User: A nanobody covers a largely greasy surface with a charged rim on a winged helix-turn-helix domain-containing protein from Bacillota. Here are the two starting sequences.
Target: MLNESRAELIKDGKSIGLSAKELKILSLFAHNQNQIISKEKLWDKVWGEDYVGFDNTIMVHIRKVREKLEDNPSKPEYILTIKGLGYKLAVKED
Starting nanobody: QVQLVETGGGLVQPGGSLRLSCTASGFTGNLFLATWYRQAPGKQRELVAVIIGGRGKTNYTDSVRGRFTISRDNTKNMVYLQMNSLKPEDTAVYYCNVVGADSWGQGTQVTVSS

Modelled complex:
Amino acid sequence: MLNESRAELIKDGKSIGLSAKELKILSLFAHNQNQIISKEKLWDKVWGEDYVGFDNTIMVHIRKVREKLEDNPSKPEYILTIKGLGYKLAVKED
Amino acid sequence: QVQLVETGGGLVQPGGSLRLSCTASGFTGNLFLATWYRQAPGKQRELVAVIIGGRGKTNYTDSVRGRFTISRDNTKNMVYLQMNSLKPEDTAVYYCNVVGADSWGQGTQVTVSS
């Protein structure tokens, strides 16, 4: 749908796109800024169906989002893992 | 439901300036990832400028770098594009995007004509 075409970034001078699932993940975080989103909530809101491959699917998609969004995906600044609890979009004002 | 409304377009001579505004109605929180796109007749929509993060890091395509400035006001749910030194090739419909919005707005027409 149209949301996919609205989700591009400029990285290293080039436009890169986000997939539909990546955009849905970011949209969920954008509406829950600075709040921990549990893996269960993330799954329910983004995939919303059976739990087959639950942990692996979430982890793969978070990695893909970080690869596109973060300057250094190995030391993320925006999409943070909160050990034992879930993930958080960190928004710090200057 | 978050809706986007672009304003500020118009007819301007080469070398002129325009400031575009985008209202993200219904959005709450920081406009964490906002972009401006443009689409000229017969061409694909292309990314123009990005502002990301709480600190507001910006990036631009080469064709507009140094001439256009993206900015935002989170308290007003507004994203802006200041366009200086406009050229005929900047003629397009301009669209904003904010992550969390549900659809495109109508866009705002910018025409740069000698």
């Amino acid at each position: 749908m149209l949301n996919e075409s609205r989700a591009e970034l400029i990285k290293d001078g080039k436009s890169i796109g986000l997939s539909a699932k990546e955009l849905k993940i970011l949209s969920l975080f954008a509406h829950n800024q600075n709040q921990i989103i549990s893996k269960e909530k993330l799954w329910d809101k983004v995939w919303g169906e059976d739990y087959v491959g639950f942990d692996n699917t979430i982890m793969v998609h978070i990695r893909k989002v970080r690869e596109k969004l973060e300057d250094n995906p190995s030391k993320p600044e925006y999409i943070l893992t909160i050990k034992g609890l879930g993930y958080k979009l960190a928004v710090k004002e200057d | 439901q978050v809706q986007l409304v672009e304003t500020g377009g118009g007819l301007v001579q080469p070398g002129g300036s325009l400031r575009l505004s985008c209202t993200a109605s219904g959005f709450t929180g920081n406009l964490f990832l906002a972009t401006w796109y443009r689409q000229a007749p017969g061409k694909q929509r292309e990314l123009v400028a990005v502002i990301i993060g709480g600190r507001g890091k910006t990036n631009y395509t080469d064709s507009v770098r140094g001439r256009f400035t993206i900015s935002r006001d989170n308290t007003k749910n507004m994203v802006y594009l200041q366009m200086n030194s406009l050229k005929p090739e900047d003629t397009a419909v301009y669209y904003c995007n904010v992550v969390g919005a549900d659809s495109w707005g109508q866009g705002t027409q910018v025409t740069v004509s000698s």
What does the binder touch there?

Reply: Numbers run straight along each chain, so they don't follow antibody schemes. Binder F32 (CDR1) packs on the target's L69, Y78, L89 and V91. L33, L47 and V50 cover the strand residues L9 and I10, while V99 (CDR3) meets L26 in a helix. At the rim, K57 pairs with D71. All of this, structures and binding effects alike, is computed; nothing here has been measured.

User: The first design is G29L + R55M + D102Q. R55 (CDR2) packs on the target's D94 but sits near K92, a like charge. G29 lightly touches Q33, and D102 lightly touches N3 and R6. What is the binding consequence?

Reply: Strongly reduced binding is predicted, so the start remains the best design so far. The model finds no reliable placement for this variant, so there are no new contacts to read. Methionine removes the charge clash with K92, but evidently that doesn't rescue the trio, and the contacts don't say which change hurts.

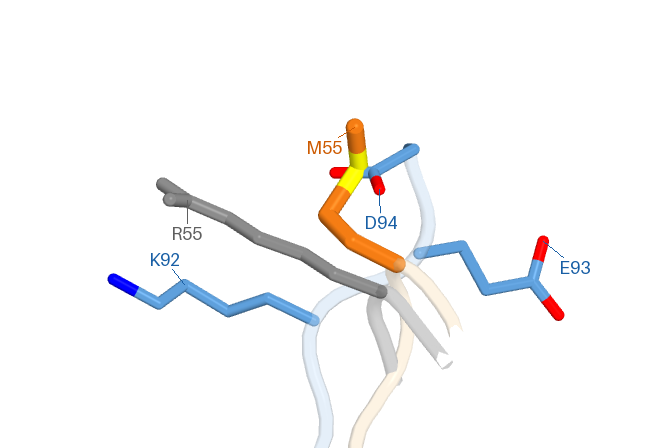
R55M laid onto the earlier design's pose, with the old side chain gray, the new one orange, and target K92, E93 and D94 blue. Each close-up shows one of several predicted models, with close polar atoms joined by dashes; the text counts only contacts that most of the models share.

User: Next, T35S + I52K. T35 only brushes the target's E8; I52, in CDR2, packs on L69 and Y78. Does the binder bind more or less avidly?

Reply: More avidly, by prediction, and both changes are carried forward. K52 forms a salt bridge with the target's D71, hydrogen-bonds to the backbone of L69 and still packs on Y78. S35 has no steady contact. The likely reason is charge: lysine is positive and D71 negative. T35S wasn't tested apart, though.

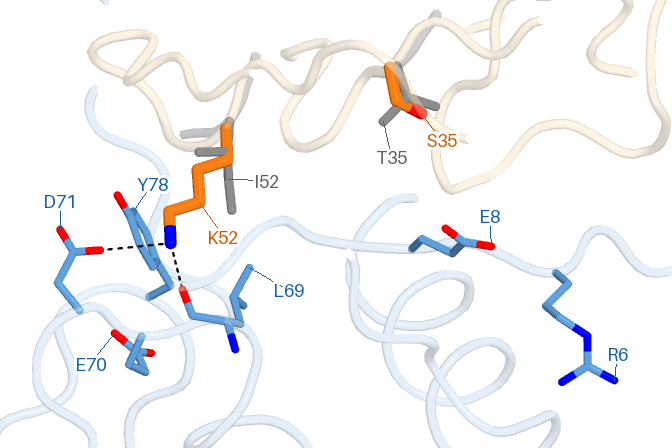
I52K and T35S beside target residues R6, E8, L69, E70, D71 and Y78.

User: Now F32Y + V50L. F32 sits on L69, Y78, L89 and V91; V50 packs on L9 and I10. Does this make the association less stable?

Reply: Yes, it is predicted to be less stable, and the best design so far is unchanged. L50 keeps V50's contacts. Y32 hydrogen-bonds to E93 and to the backbone of A90, but no longer packs on L69 or V91. Perhaps its polar hydroxyl suits this greasy patch poorly, though V50L may contribute.

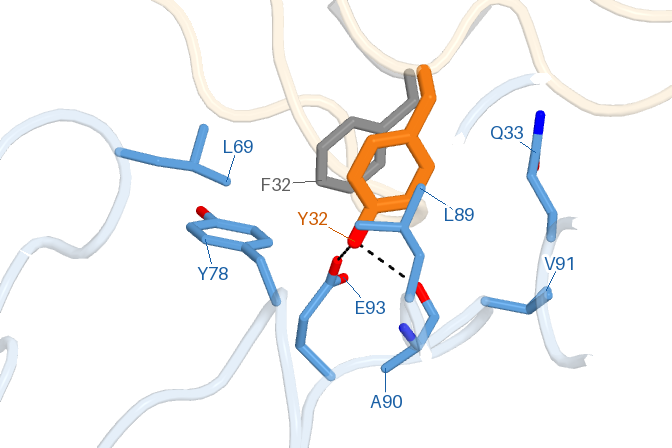
F32Y with target residues Q33, L69, Y78, L89, A90, V91 and E93.

User: Consider K52I + V99N + D102S. K52 holds D71, L69 and Y78; V99 packs on L26 and S27; D102 shares a backbone-to-backbone hydrogen bond with N3. Would ordering this give a better binder?

Reply: No, a much worse one is expected, and it is set aside. The binder settles in a different pose: I52 packs on L26, N99 on A30, and S102 has no steady contact. Isoleucine can't replace lysine's charge opposite D71, which probably matters, but the three changes can't be separated.

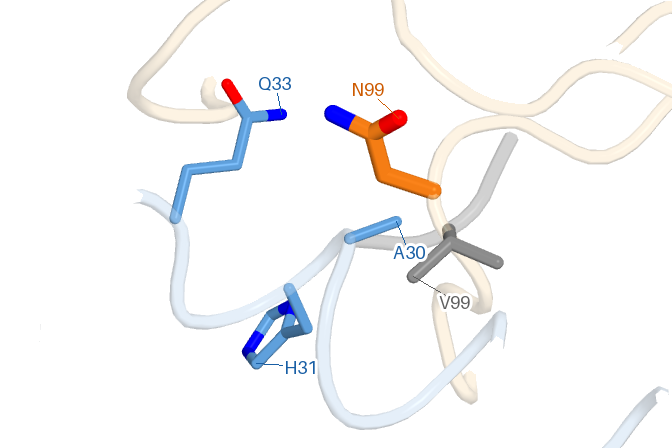
V99N, with the old binder laid onto the new pose, near target A30, H31 and Q33.

User: What about R55K + V99A + D102S? R55 is still close to K92, V99 still covers L26 and S27, and D102 still bonds to N3. Is it a stronger or a weaker candidate?

Reply: Weaker, according to the prediction, so nothing is carried forward. K55 packs on the target's D94, A99 just grazes A30, and S102 grazes S5. Alanine is smaller than valine, so it probably fills the space near L26 less well. The other two changes may share the blame.

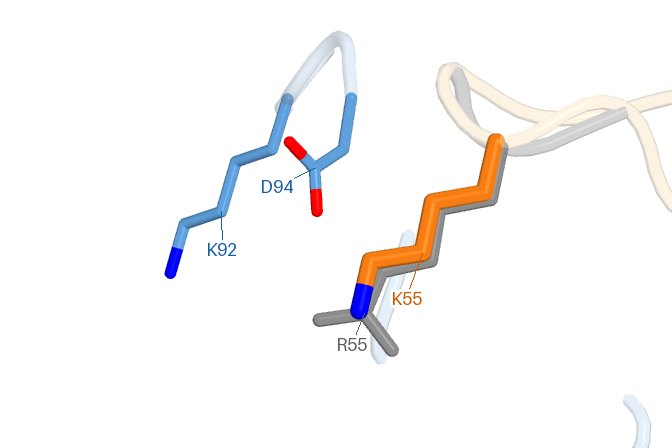
R55K near target residues K92 and D94.

User: Then N30D + F32L + K52R. N30's backbone hydrogen-bonds to Q33 and the residue packs on V91. F32 and K52 have the contacts already described. Does this reduce affinity for the target?

Reply: Yes, the computed drop is large, and the best design so far stands. No dependable pose emerges. Leucine is greasy but lacks phenylalanine's aromatic ring, a plausible loss beside Y78. Arginine keeps lysine's positive charge, so charge alone doesn't explain the result.

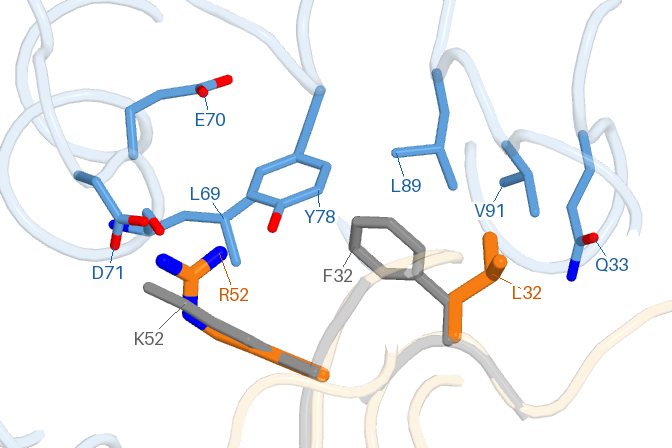
K52R and F32L laid onto the earlier pose, near target Q33, L69, E70, D71, Y78, L89 and V91.

User: Next is F32Y + N59S + V99L. F32 and V99 sit on their greasy patches, and N59, in CDR2, packs on I10. What is the consequence for binding?

Reply: Strongly reduced binding is predicted, leaving the best design so far in place. The model can't place the variant with confidence. Leucine is as greasy as valine but larger, so V99's site may be tight; still, the contacts can't isolate any of the three.

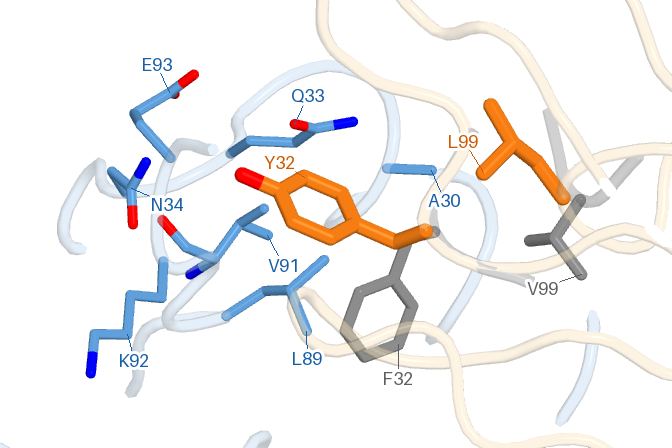
F32Y and V99L laid onto the earlier pose, near target A30, Q33, N34, L89, V91, K92 and E93.

User: Now G53K + S103T. G53 merely brushes Y78, and S103 merely brushes N3. Does the binder bind more or less avidly?

Reply: Apparently neither; predicted binding looks about the same, so the changes aren't kept. Yet K53 gains a salt bridge with the target's D94, packs on V91 and K92, and bonds to the backbones of Y78 and K92. T103's backbone bonds to R6. Lysine beside K92 puts like charges together, which may offset the gains.

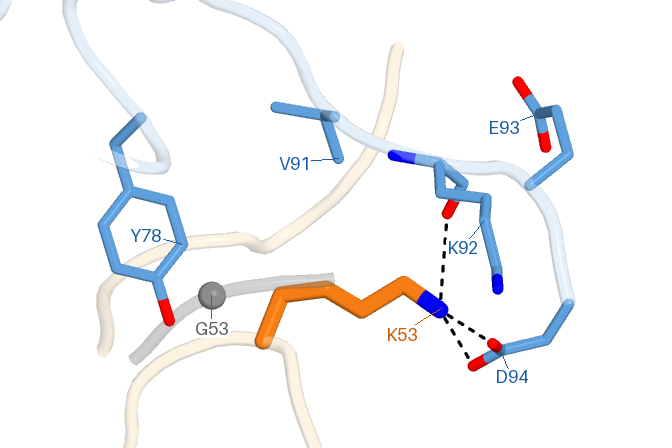
G53K among target residues Y78, V91, K92, E93 and D94.

User: Take G29Y + N30I + R55L. G29 lightly touches Q33, N30 bonds to Q33 and packs on V91, and R55 lies near K92. Is the association less stable?

Reply: Yes, much less stable in the prediction, and the best design so far stays. With no trustworthy pose, the contacts give no explanation. Isoleucine at 30 should tolerate V91, so this result alone doesn't condemn it.

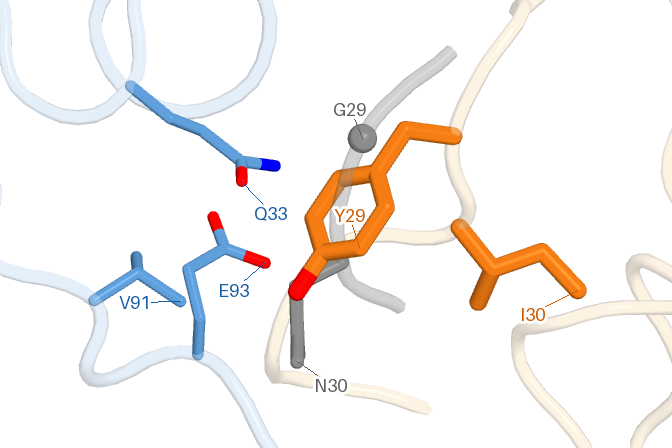
G29Y and N30I laid onto the earlier pose, near target Q33, V91 and E93.

User: How about G54D + R55K? G54, in CDR2, lightly touches V91, K92 and D94, next to R55. Would this be a better binder?

Reply: No, a worse one is predicted, and neither change is kept. D54 packs on V91 and K92 and bonds to K92's backbone, while K55 loses steady contact. A charged side chain is perhaps a poor match for greasy V91, though R55K could also contribute.

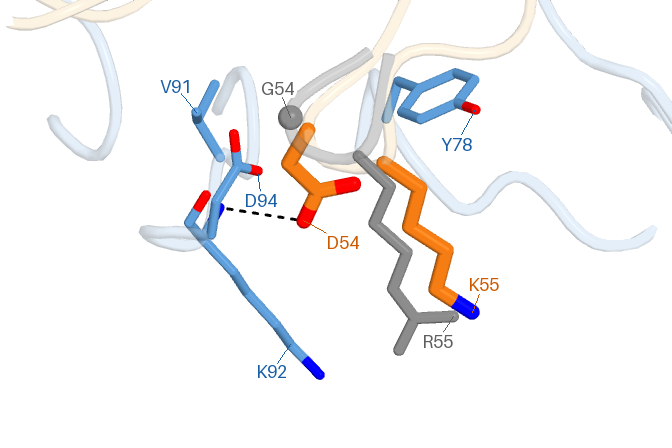
G54D and R55K near target residues Y78, V91, K92 and D94.

User: Then G29R + N30G + N97H. G29 brushes Q33, N30 bonds to Q33 and packs on V91, and N97, in CDR3, brushes A7. Stronger or weaker?

Reply: Neither; it is predicted to be about equivalent, so the best design so far is retained. R29 lightly touches A30, H31, Q33 and Q35, and H97 still brushes A7. G30 loses the packing on V91 but keeps the bond to Q33, as it can, because the backbone makes it.

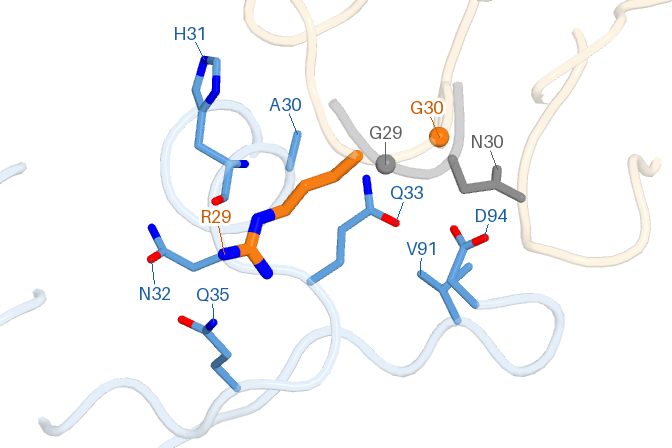
N30G and G29R near target A30, H31, N32, Q33, Q35, V91 and D94.

User: Next, N30Y + F32I + D102R. The old residues reach Q33 and V91, the greasy patch around L69, and N3. Does this reduce affinity?

Reply: Yes, by a large predicted margin, and it goes no further. The pose shifts. Y30 keeps both of N30's contacts, but I32 keeps only L69, losing Y78, L89 and V91. R102 grazes E4 and S5. Isoleucine is smaller than phenylalanine and not aromatic, the likeliest weakness here.

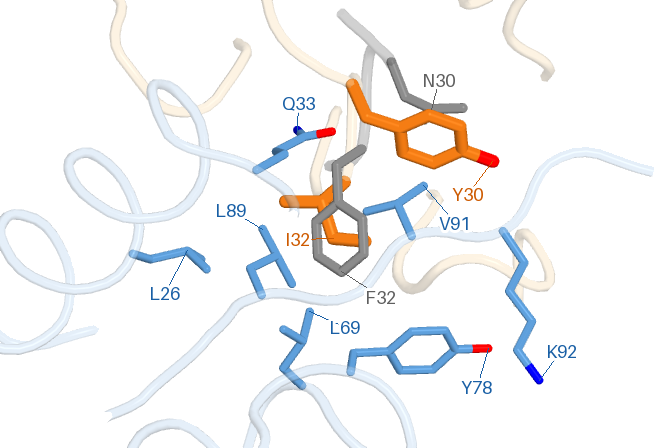
F32I and N30Y near target L26, Q33, L69, Y78, L89, V91 and K92.

User: What does K52L + K57Y do to binding? Both lysines, in CDR2, form salt bridges with the target's D71.

Reply: Strongly reduced binding is predicted, and both lysines stay. No confident placement results. The design removes both positive charges facing D71, a reasonable explanation, although it can't show how much each lysine contributes.

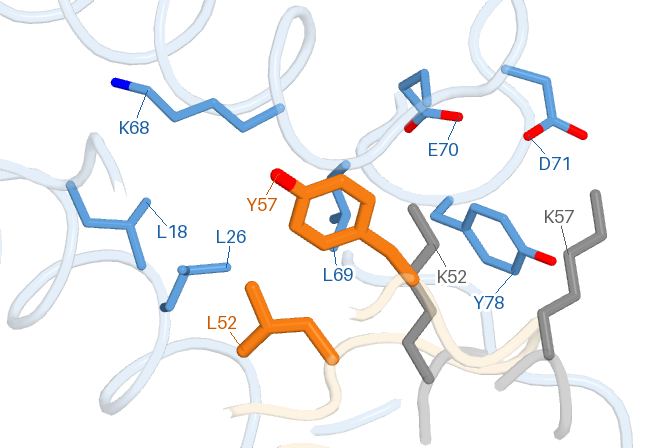
K52L and K57Y near target L18, L26, K68, L69, E70, D71 and Y78.

User: Now N30I + V50D + R55K. N30 touches Q33 and V91, V50 packs on L9 and I10, and R55 sits close to K92. More or less avid?

Reply: More avid, by prediction, and all three changes are carried forward. I30 keeps the backbone bond to Q33 and packs on V91 and E93. D50 trades L9 for a hydrogen bond to I10's backbone, and K55 packs on D94. Greasy isoleucine suits V91, but the credit can't be divided.

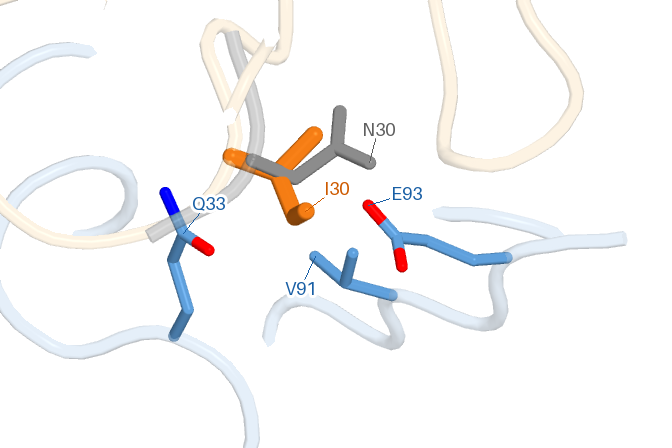
N30I near target residues Q33, V91 and E93.

User: From there, F32Y + G53T + N97D. F32 still fills its greasy patch, while G53 brushes Y78 and N97 brushes R6. Is the association less stable?

Reply: Yes, far less stable in the model, so the best design so far holds. No reliable pose is found. Tyrosine again brings a polar group to the greasy patch, a possible cause. D97 would be opposite in charge to R6, but any benefit doesn't show.

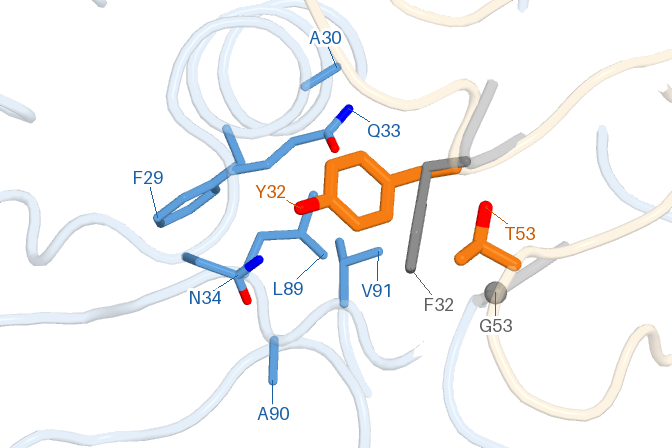
F32Y and G53T laid onto the earlier pose, near target F29, A30, Q33, N34, L89, A90 and V91.

User: Next, G54W + N97T + A101L. G54 lightly touches V91, K92, E93 and D94; N97 brushes R6; A101 has no steady contact. Would this be a better binder?

Reply: Yes, a better one is predicted, and all three changes are kept. W54 packs on Y78, A90, V91, K92 and E93 and bonds to E77's backbone. K55 now forms a salt bridge with E77. T97 and L101 have no steady contact, so the large aromatic tryptophan is the likelier contributor, though it wasn't isolated.

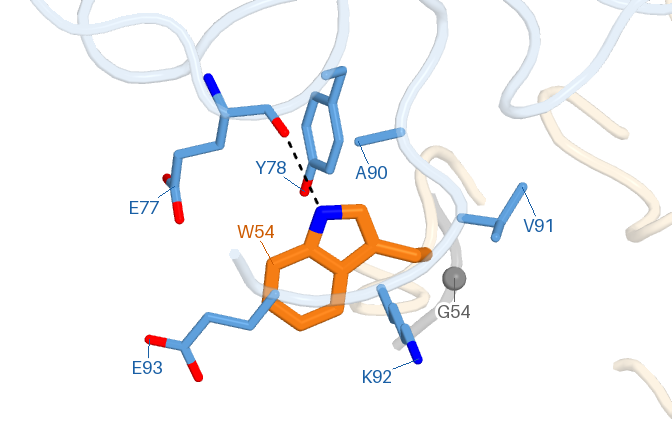
G54W among target residues E77, Y78, A90, V91, K92 and E93.

User: Then F32I + K55R + L101E. F32 packs on L69, Y78 and L89, K55 pairs with E77, and L101 touches nothing steadily. Stronger or weaker?

Reply: Much weaker, the prediction says, and the best design so far is untouched. The model settles on no pose. Arginine preserves the positive charge opposite E77, so the loss of aromatic F32 is a more natural suspect, but not a proven one.

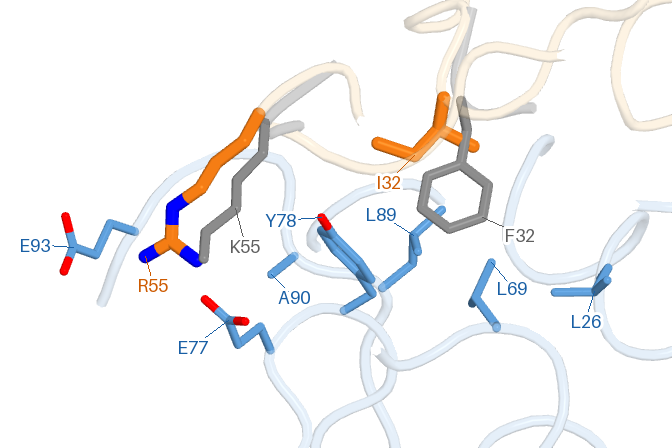
F32I and K55R laid onto the earlier pose, near target L26, L69, E77, Y78, L89, A90 and E93.

User: And T28Q + V99T + S103N? T28 brushes A30 and Q33, V99 packs on L26, and S103 has no steady contact. Does it reduce affinity?

Reply: Yes, a large reduction is predicted, and none of it is kept. Again there is no confident pose. Threonine is close to valine in size but more polar, which may suit L26 poorly; the other changes remain possible causes.

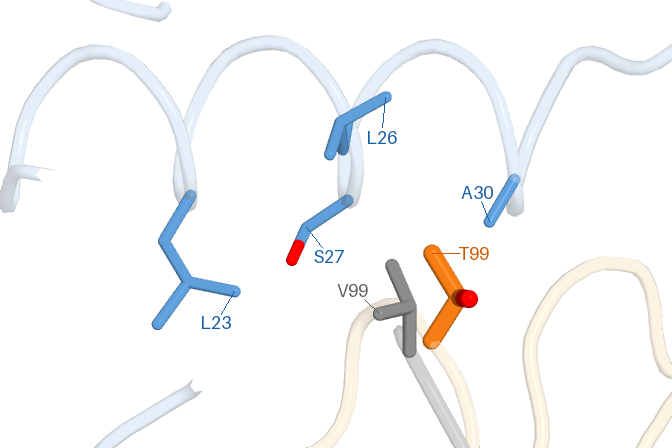
V99T laid onto the earlier pose, near target L23, L26, S27 and A30.

User: So which design comes out on top?

Reply: The one carrying N30I + T35S + V50D + I52K + G54W + R55K + N97T + A101L, predicted to be far better than the start.
Final nanobody: QVQLVETGGGLVQPGGSLRLSCTASGFTGILFLASWYRQAPGKQRELVADIKGWKGKTNYTDSVRGRFTISRDNTKNMVYLQMNSLKPEDTAVYYCTVVGLDSWGQGTQVTVSS

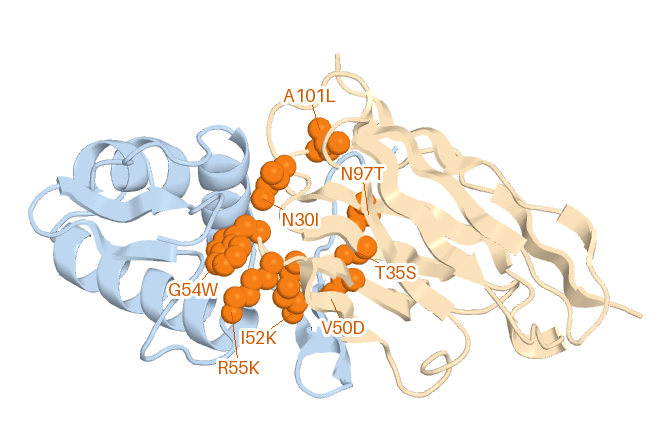
The whole final complex, target pale blue and binder pale orange, with side chains that differ from the start as orange spheres.

User: What does this target want from a binder?

Reply: The predictions favor an aromatic, fully greasy side chain at 32, against L69, Y78 and L89: every tyrosine, leucine or isoleucine design there fares worse, always with other changes present. Position 99 favors valine against L26; asparagine, alanine, leucine and threonine all appear in losing designs.

Lysines at 52 and 57 suit the negative patch around D71, and replacing 52 never helps once lysine is there. At 54, tryptophan looks favorable over Y78 and V91, and aspartate doesn't. Lysine at 55 has mixed results, losing twice before appearing in two improved designs; it pairs with E77 only once W54 is present.

Aspartate at 50 can bond to I10's backbone, whereas leucine there sits in a losing design. Position 30 is more tolerant, since its backbone makes the bond to Q33: isoleucine appears in both a losing and an improved design, and glycine in a neutral one. Avoid polar swaps in the greasy core, and don't count contacts alone: G53K gains many for no predicted benefit.